The target is a TNase-like domain-containing protein from Oscillatoriales.

Target sequence: MKMKVAFITDGDTIGVICPSQFEGNKRLRLVGIDCPERKSVEGQIARDYTYSLCPPNQEIKVVLVTGDRHWGRLVGAVYIEEGIYVNELIVSAGWARAVPEFQIQTPQWERIVKAEEWAKRRKLGIWAEGANSRGSQYK

Starting nanobody, numbered sequentially along the chain: QVQLQESGGGLVQPGGSLRLSCAASGFTLDDRYLRWYRQAPGEEREFVAFISNSYGVTNYADSVKGRFTISRDNGKNTLYLQMNSLKPEDTAVYFCVAYLPGGGESWGQGTQVTVSS

The predicted pose of the binder on its target:
């Protein structure tokens, strides 16, 4: 489903517009990943990475996880540039972790897991030295 | 000062090849998502190619897929675009783009590519 980015709330939550389906904008949660809290230093960096992938006015393709019977808060997988998987790339940068509880709902889950393992091996972002204290902050 | 500088453009015959370079200064390319765009006279800028951070995901516009290859050399802090089987339709100014911390973006000045017999 094609949508347009209206704004970036934080690393794993964006505002989207789809006039053919709903009025105004709706919040879209990126399925299967979890970014640091918006107010933290790490959360601001995660937001910047998400912004770099899908800035305001970017056309995106969304695979919705649940039926949108009421068009409330959306949850989905986001793609740009005909197949660039935004959820995966944020994880690969080390600015989101995989959320195994959402495995069944998350398209191409194996890519999310591989991206997380890659970021961990490279000690990127939230996996950098001192990750124990920062990792516990995400619980 | 953050800068991107493209080079390697020029005049080439149809079917020829060129390799564009984009050298970065004032920041490192390692963690950045990088793009090539192009703009022909009287046209809007058009997406050409994308490369992720060192994770290595790439993608291309349909019009260039199979002919162009984006790559990077982090040791030289440089982004590349190898352009093969060039067509007159590829004539444009080519720009590299990087997104910076804090949500800013940096564009190069552009390099002209002209494909003509």
């Amino acid at each position: 489903m094609k949508m347009k980015v209206a704004f970036i709330t934080d690393g794993d939550t964006i505002g989207v517009i789809c006039p053919s389906q709903f009025e105004g904008n709706k919040r879209l949660r990126l399925v299967g990943i979890d970014c640091p809290e918006r107010k933290s230093v790490e959360g601001q960096i995660a937001r910047d990475y998400t912004y770099s992938l899908c800035p305001p006015n970017q056309e995106i393709k969304v695979v919705l996880v649940t039926g949108d019977r009421h068009w409330g808060r959306l949850v989905g997988a986001v793609y740009i540039e005909e197949g660039i998987y935004v959820n995966e790339l944020i994880v690969s940068a080390g600015w989101a972790r995989a959320v195994p509880e959402f495995q069944i709902q998350t398209p191409q889950w194996e890519r999310i897991v591989k991206a997380e393992e890659w970021a961990k091996r490279r000690k990127l972002g939230i996996w950098a030295e001192g990750a124990n204290s920062r990792g516990s902050q995400y619980k | 000062q953050v800068q991107l500088q493209e080079s390697g453009g020029g005049l080439v015959q149809p079917g020829g090849s060129l390799r564009l370079s984009c050298a970065a200064s004032g920041f490192t390319l390692d963690d950045r998502y990088l793009r090539w765009y192009r703009q022909a006279p009287g046209e809007e800028r058009e997406f050409v190619a994308f490369i992720s951070n060192s994770y290595g995901v790439t993608n291309y516009a349909d019009s260039v897929k199979g002919r162009f290859t984006i790559s990077r050399d982090n040791g030289k802090n440089t982004l590349y675009l190898q352009m093969n089987s060039l067509k007159p339709e590829d004539t444009a100014v080519y720009f590299c783009v990087a997104y910076l911390p804090g949500g800013g973006e940096s564009w190069g000045q552009g390099t002209q590519v002209t494909v003509s017999s």

All structures and binding outcomes here are computed, not measured.

Is Y99H, in the binder's CDR3, beneficial, detrimental or neutral? Detrimental, by prediction, so the starting design remains the running best. Binder Tyr99 rests against target Ser52, whereas the histidine variant cannot be placed reliably on the target. The smaller, more polar ring may cover this spot less well.

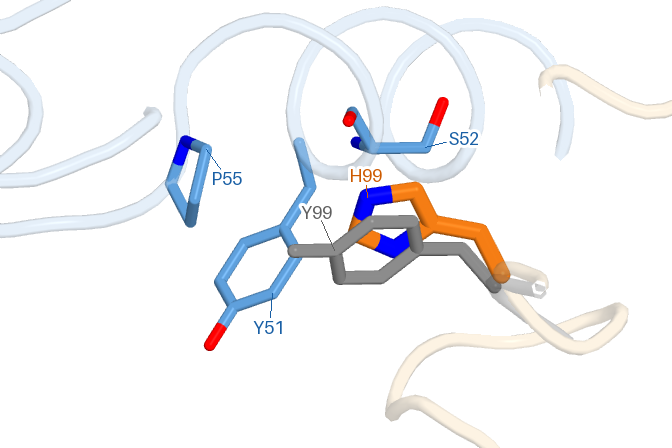
Y99H overlaid on the earlier design's pose near target Tyr51, Ser52 and Pro55, with the old side chain gray, the new one orange and target residues blue. Dashes in these pictures mark polar contacts in a single prediction; the text goes by what most predictions agree on, which may be fewer bonds.

How does binding respond to D31W in CDR1 together with N53W in CDR2? It is predicted to be greatly impaired. Binder Asp31 hydrogen-bonds through its backbone to target Tyr49, and binder Asn53 only grazes target Ser92 and Ala93. With the tryptophans, no dependable pose emerges. Their bulk may be hard to accommodate, but neither can be blamed alone.

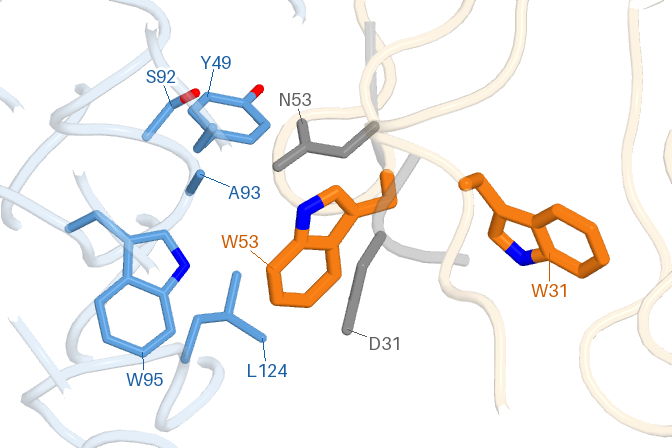
D31W and N53W with target Tyr49, Ser92 and Ala93.

Does the variant with S54K and N59I, both in CDR2, outperform the running best? No, it underperforms in the prediction. Binder Ser54 lies against target Trp118, while binder Asn59 hydrogen-bonds to the backbone of target Glu81 and touches Ile84. Isoleucine's side chain cannot make that bond, and lysine adds length and charge, but the variant's pose is too uncertain to show which matters.

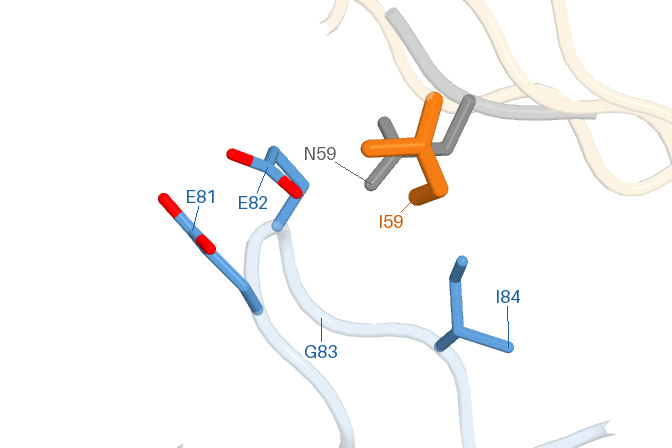
N59I with target Glu81, Glu82 and Ile84.

Do F50L and N53S, both in CDR2, cost us anything? Yes, a great deal of predicted binding is lost. Binder Phe50 sits on a hydrophobic patch of target Leu53, Ile84 and Leu89, while binder Asn53 makes little contact. The variant has no trustworthy pose. Losing the broad ring is a plausible cause, though the pair leaves this open.

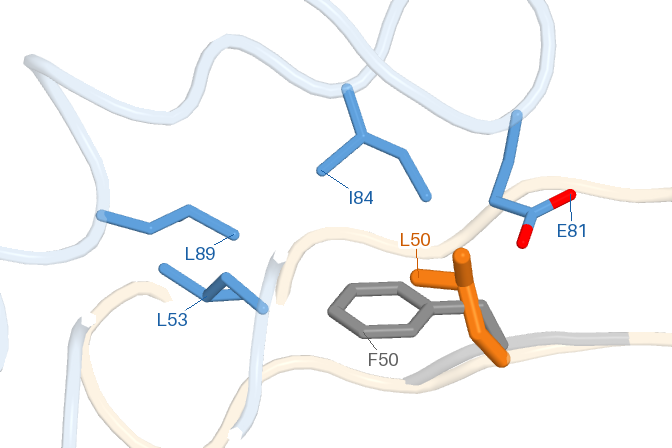
F50L overlaid on the earlier design's pose near target Leu53, Ile84 and Leu89.

Does binding get worse or better with N53E alone? Worse, the prediction says. Glutamate puts a longer, charged side chain where binder Asn53 skims target Ser92 and Ala93. The resulting complex is too uncertain for its contacts to explain the decline.

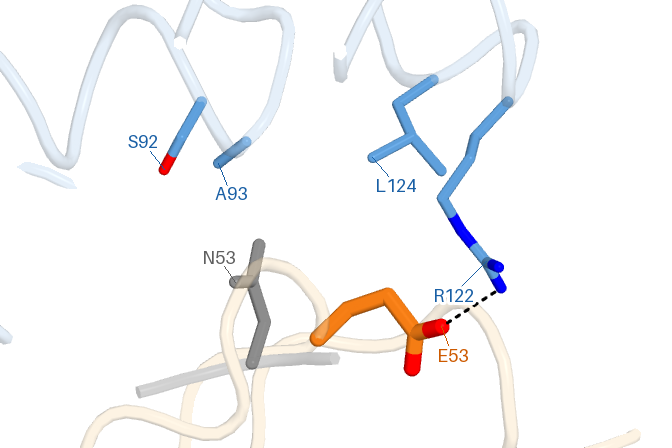
N53E with target Ser92, Ala93 and Arg122.

Would you call Y33N, in CDR1, beneficial, detrimental or neutral? Beneficial, by prediction, and it becomes the running best. Binder Tyr33 contacts target Tyr49, Leu53 and Leu89 and hydrogen-bonds to the Leu89 backbone. Asparagine gives up Leu89, keeps the other neighbors and hydrogen-bonds to target Tyr49 and Ser52. Binder Asn53 now also touches and bonds to target Tyr49. A compact amide seems to suit these hydroxyl groups and may let the neighboring loop settle against the helix.

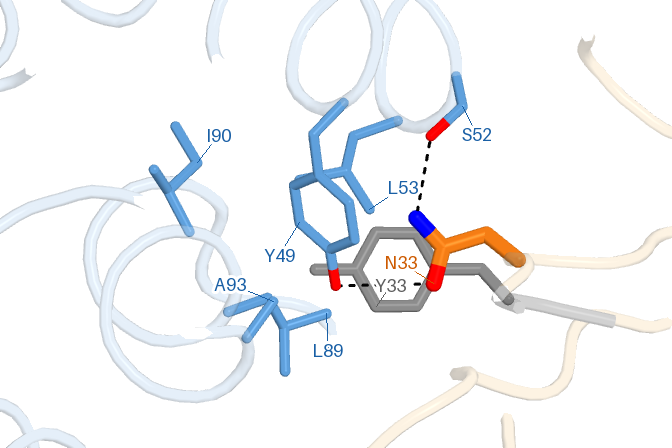
Y33N with target Tyr49, Ser52, Leu53 and Leu89.

What happens to binding with G103R and G104R in CDR3? Predicted binding improves, and both are carried forward. Binder Gly103 offers only backbone hydrogen bonds, to target Asp48 and Tyr51. Arg103 forms a salt bridge with Asp48 and lies along target Arg47 and Tyr51, despite sharing Arg47's charge. Position 104 has no lasting contact before or after, and binder Asn33 loses its bond to target Tyr49. The new contacts point toward Arg103, but the two replacements are not separated.

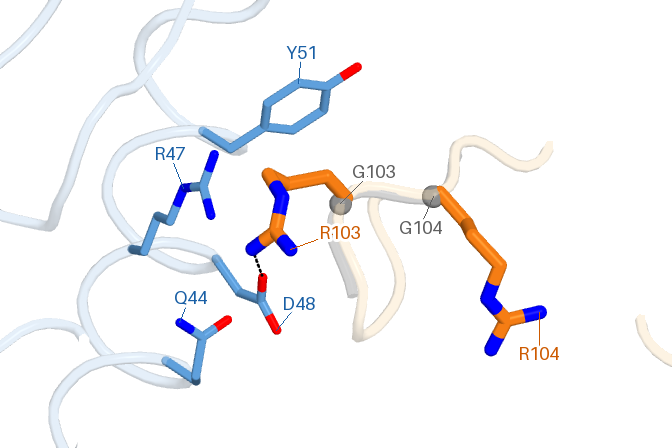
G103R and G104R with target Arg47, Asp48 and Tyr51.

Does pairing N59D in CDR2 with Y99D in CDR3 beat the running best? No, it is predicted to fall far short. Binder Asn59 hydrogen-bonds to the backbone of target Glu81; aspartate loses that bond and brings a negative charge near the glutamate. Binder Tyr99 now spans target Tyr51, Ser52 and Pro55, but aspartate reaches only Ser52, albeit with a hydrogen bond. Binder Asn53 also lets go of target Tyr49. Repulsion and lost coverage could both contribute.

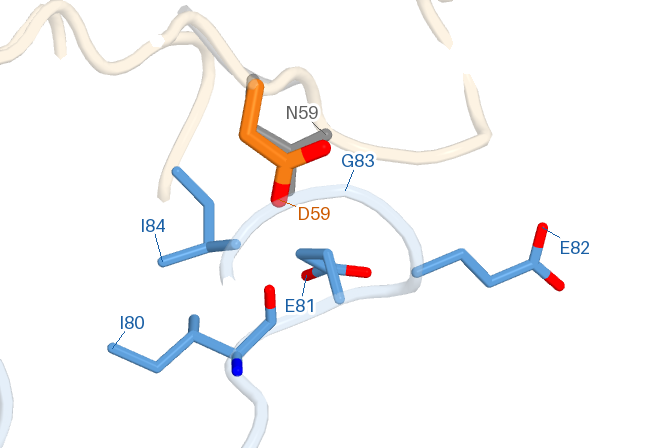
N59D with target Glu81, Glu82 and Ile84.

Is there a price for F50M in CDR2? Yes, a large loss of predicted binding. Where binder Phe50 covers target Leu53, Ile84 and Leu89, methionine merely brushes Ile80 and Ile84. The salt bridge from binder Arg103 to target Asp48 also disappears. As the earlier leucine variant hinted, being hydrophobic may not be enough here: a flat, rigid ring appears to hold the wider interface in place.

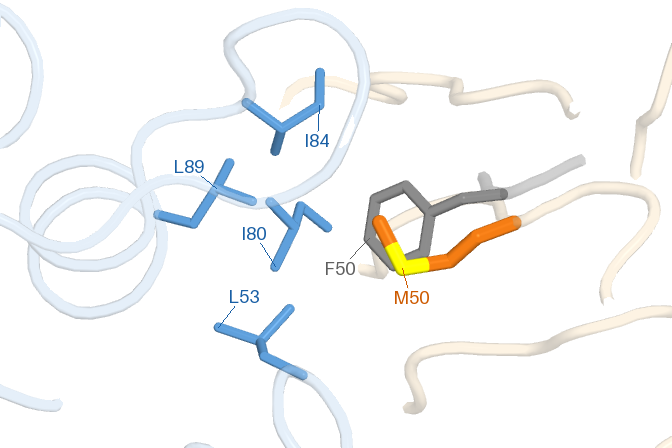
F50M with target Leu53, Ile80, Ile84 and Leu89.

Is binding better or worse with N53D in CDR2? Better, as modelled, making this the running best. Like the asparagine, binder Asp53 hydrogen-bonds to target Tyr49, though with less packing, and binder Arg103 gains a backbone bond to target Asp48. A carboxylate is a good acceptor for a tyrosine hydroxyl, but these small changes do not clearly explain the gain. The earlier glutamate was both longer and tested before Y33N brought this position into contact with Tyr49.

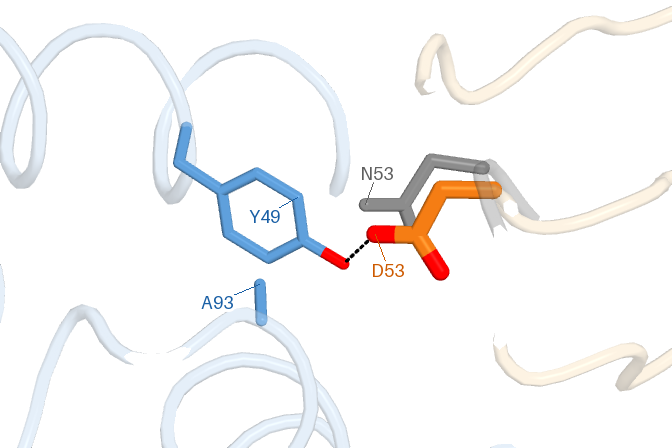
N53D with target Tyr49 and Ala93.

Which label fits V57F in CDR2: beneficial, detrimental or neutral? Strongly detrimental, by prediction. Binder Val57 touches target Ile84, and phenylalanine reaches Leu89 as well. However, binder Phe50 loses target Leu53 and Leu89, and binder Asn33 stops resting on target Tyr49. The added ring seems to compete with Phe50 for the same patch.

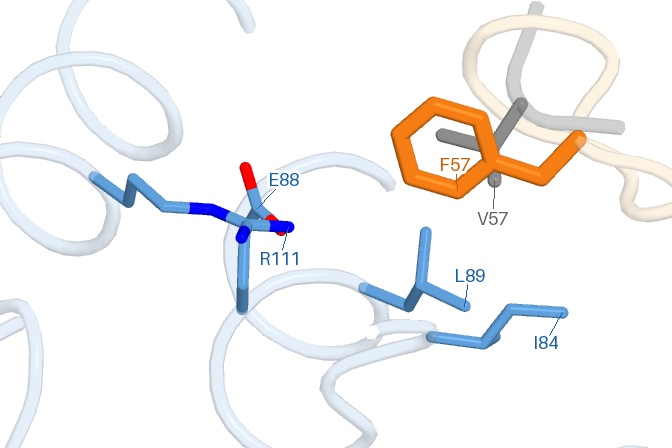
V57F with target Ile84, Glu88 and Leu89.

What does G102F, in CDR3, do to binding? It improves predicted binding and joins the running best. Binder Phe102 keeps the glycine's backbone hydrogen bond to target Asp48 and adds contact with target Tyr138. Binder Asp31 gains a backbone bond to target Arg134, and binder Arg103 a bond to target Gln44. This ring probably helps by extending the interface toward the target's C-terminal end without displacing a neighbor.

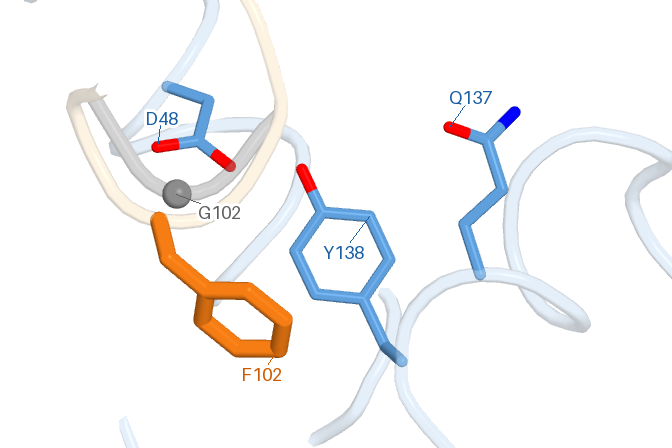
G102F with target Asp48, Gln137 and Tyr138.

Does D31G, in CDR1, outperform the running best? No, predicted performance is on par, and Asp31 stays. The binder's hydrogen bond to target Arg134 comes from the backbone, so glycine keeps it, suggesting that the side chain matters little. Elsewhere, binder Ser54 gains a bond to target Ser92 as binder Tyr55 loses its bond to target Glu88.

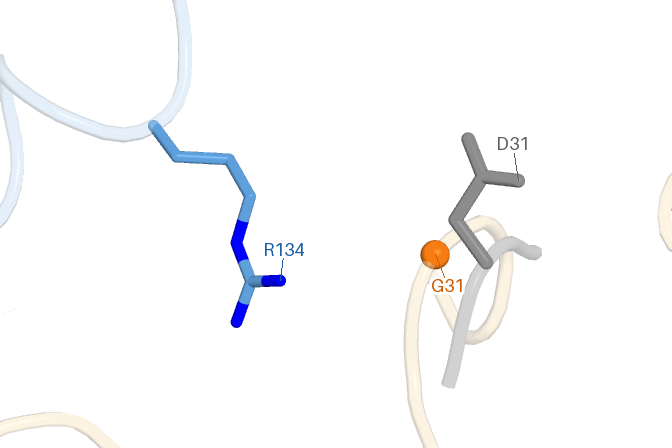
D31G with target Arg134.

Does R103L, in CDR3, cost us anything? No, predicted binding holds, though without a gain the arginine is retained. Leucine loses the salt bridge to target Asp48 and the hydrogen bond to Gln44, but keeps the backbone bond to Asp48 and still lies against Arg47, Asp48 and Tyr51. It also removes the like charge beside Arg47. Covering this surface may therefore matter more than carrying a charge.

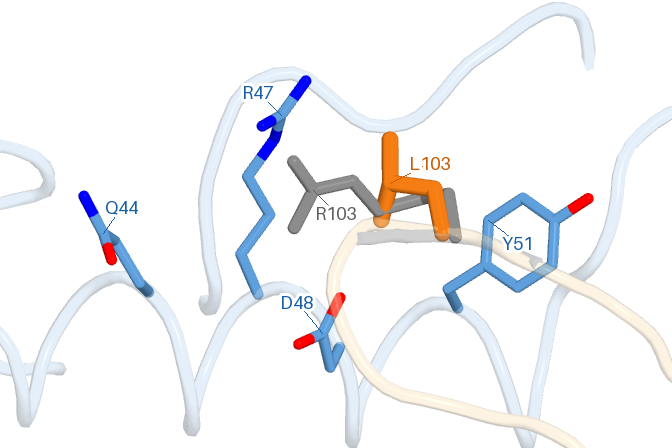
R103L with target Gln44, Arg47, Asp48 and Tyr51.

Does binding get worse or better on reverting CDR2 with D53N? Most likely neither, according to the prediction, so Asp53 stays. In the current design, both binder residues touch and hydrogen-bond to target Tyr49. Aspartate's earlier advantage does not reappear now that Phe102 is present, which suggests that the shared length and hydrogen bonding count more consistently than charge.

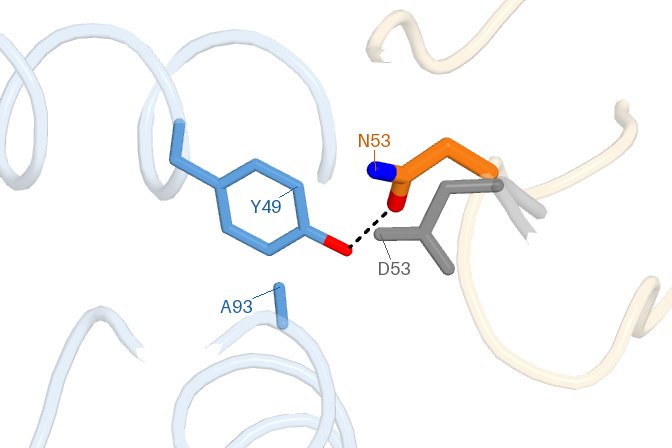
D53N with target Tyr49 and Ala93.

Is Y55V, in CDR2, beneficial, detrimental or neutral? Detrimental, as computed. Binder Tyr55 hydrogen-bonds to target Glu88 and lies across Glu88, Leu89, Ser92 and Trp118. Valine reaches only Leu89 and Ser92. Since the Glu88 bond also vanishes in the level-performing D31G and D53N variants, the ring's lost reach is the likelier cause.

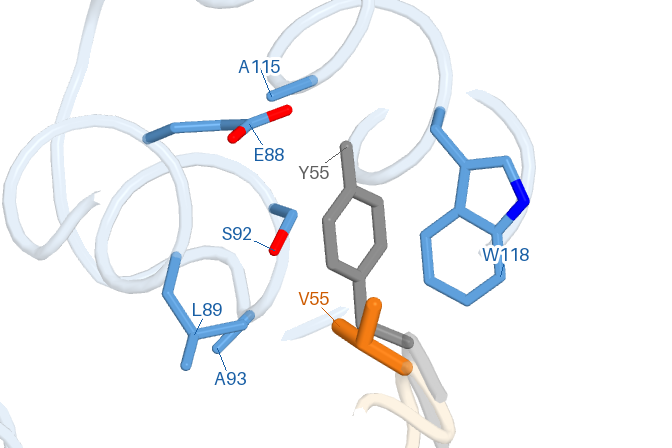
Y55V with target Glu88, Leu89, Ser92 and Trp118.

How does binding fare with N59K in CDR2? It is predicted to be essentially unchanged, so Asn59 remains. Binder Asn59 now touches target Glu81 and Ile84, while lysine touches Gly83 and Ile84. The lysine forms no salt bridge to the nearby acids, although binder Arg35 gains one with target Glu81. Positive charge seems tolerated here without being rewarded.

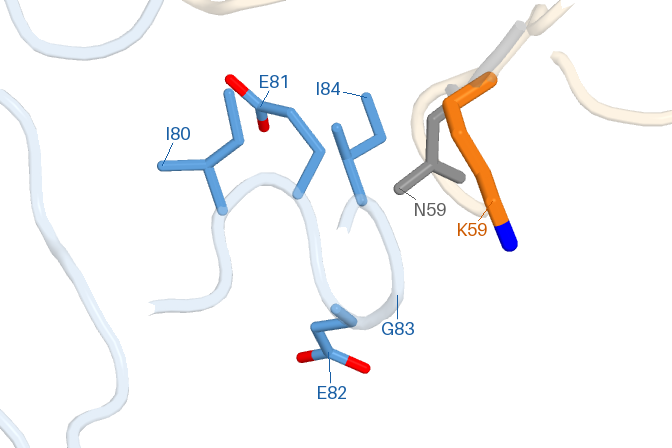
N59K with target Glu81, Gly83 and Ile84.

Does R32H, in CDR1, outperform the running best? No, it underperforms by a wide predicted margin. Binder Arg32 sits near the like-charged target Arg134, and histidine makes no lasting target contact. Yet binder Asp31 loses its bond to Arg134, and binder Asn33 and Pro101 lose contact with target Tyr49 and Gln137, respectively. Arg32 may support the shape of these loops, something its direct contacts do not reveal.

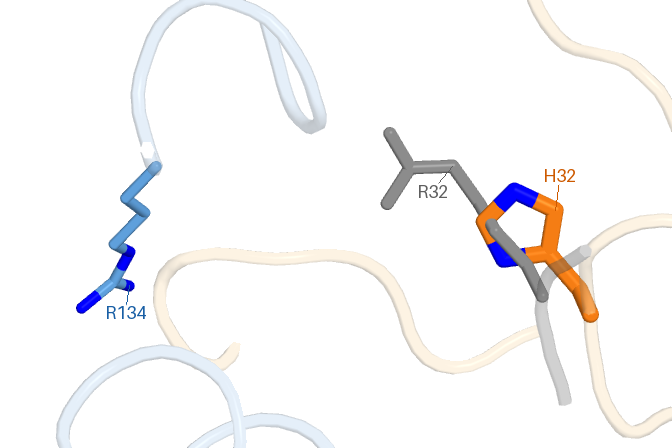
R32H with target Arg134.

The overall best design carries Y33N, N53D, G102F, G103R and G104R. It is predicted to bind far better than the starting design, with a confidently modelled interface.

Final sequence: QVQLQESGGGLVQPGGSLRLSCAASGFTLDDRNLRWYRQAPGEEREFVAFISDSYGVTNYADSVKGRFTISRDNGKNTLYLQMNSLKPEDTAVYFCVAYLPFRRESWGQGTQVTVSS

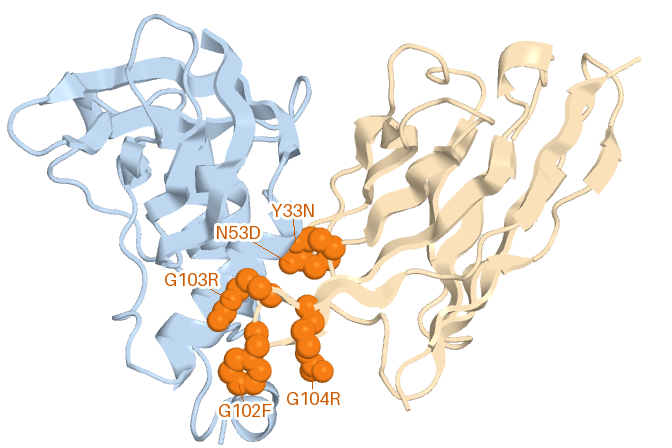
The final complex, with the target pale blue, the binder pale orange and side chains that differ from the start shown as orange spheres.

The predictions favor aromatic side chains at key binder positions: Phe50 on target Leu53 and Leu89, Tyr55 reaching Glu88 and Trp118, Tyr99 over Tyr51, Ser52 and Pro55, and Phe102 against Tyr138. They favor short polar residues around target Tyr49 and Ser52, namely asparagine at binder position 33 and aspartate or asparagine at 53. Binder position 103 appears to need a side chain that covers target Arg47, Asp48 and Tyr51, whether arginine or leucine. Binder position 31 accepts glycine, and 59 accepts lysine.

The predictions argue against replacing the rings at binder positions 50, 55 and 99 with smaller or more flexible side chains, crowding Phe50 with a ring at 57, or trading Arg32 for histidine to relieve an apparent repulsion. Acid at binder position 59, beside target Glu81, is also suspect, though it is tested only in a pair.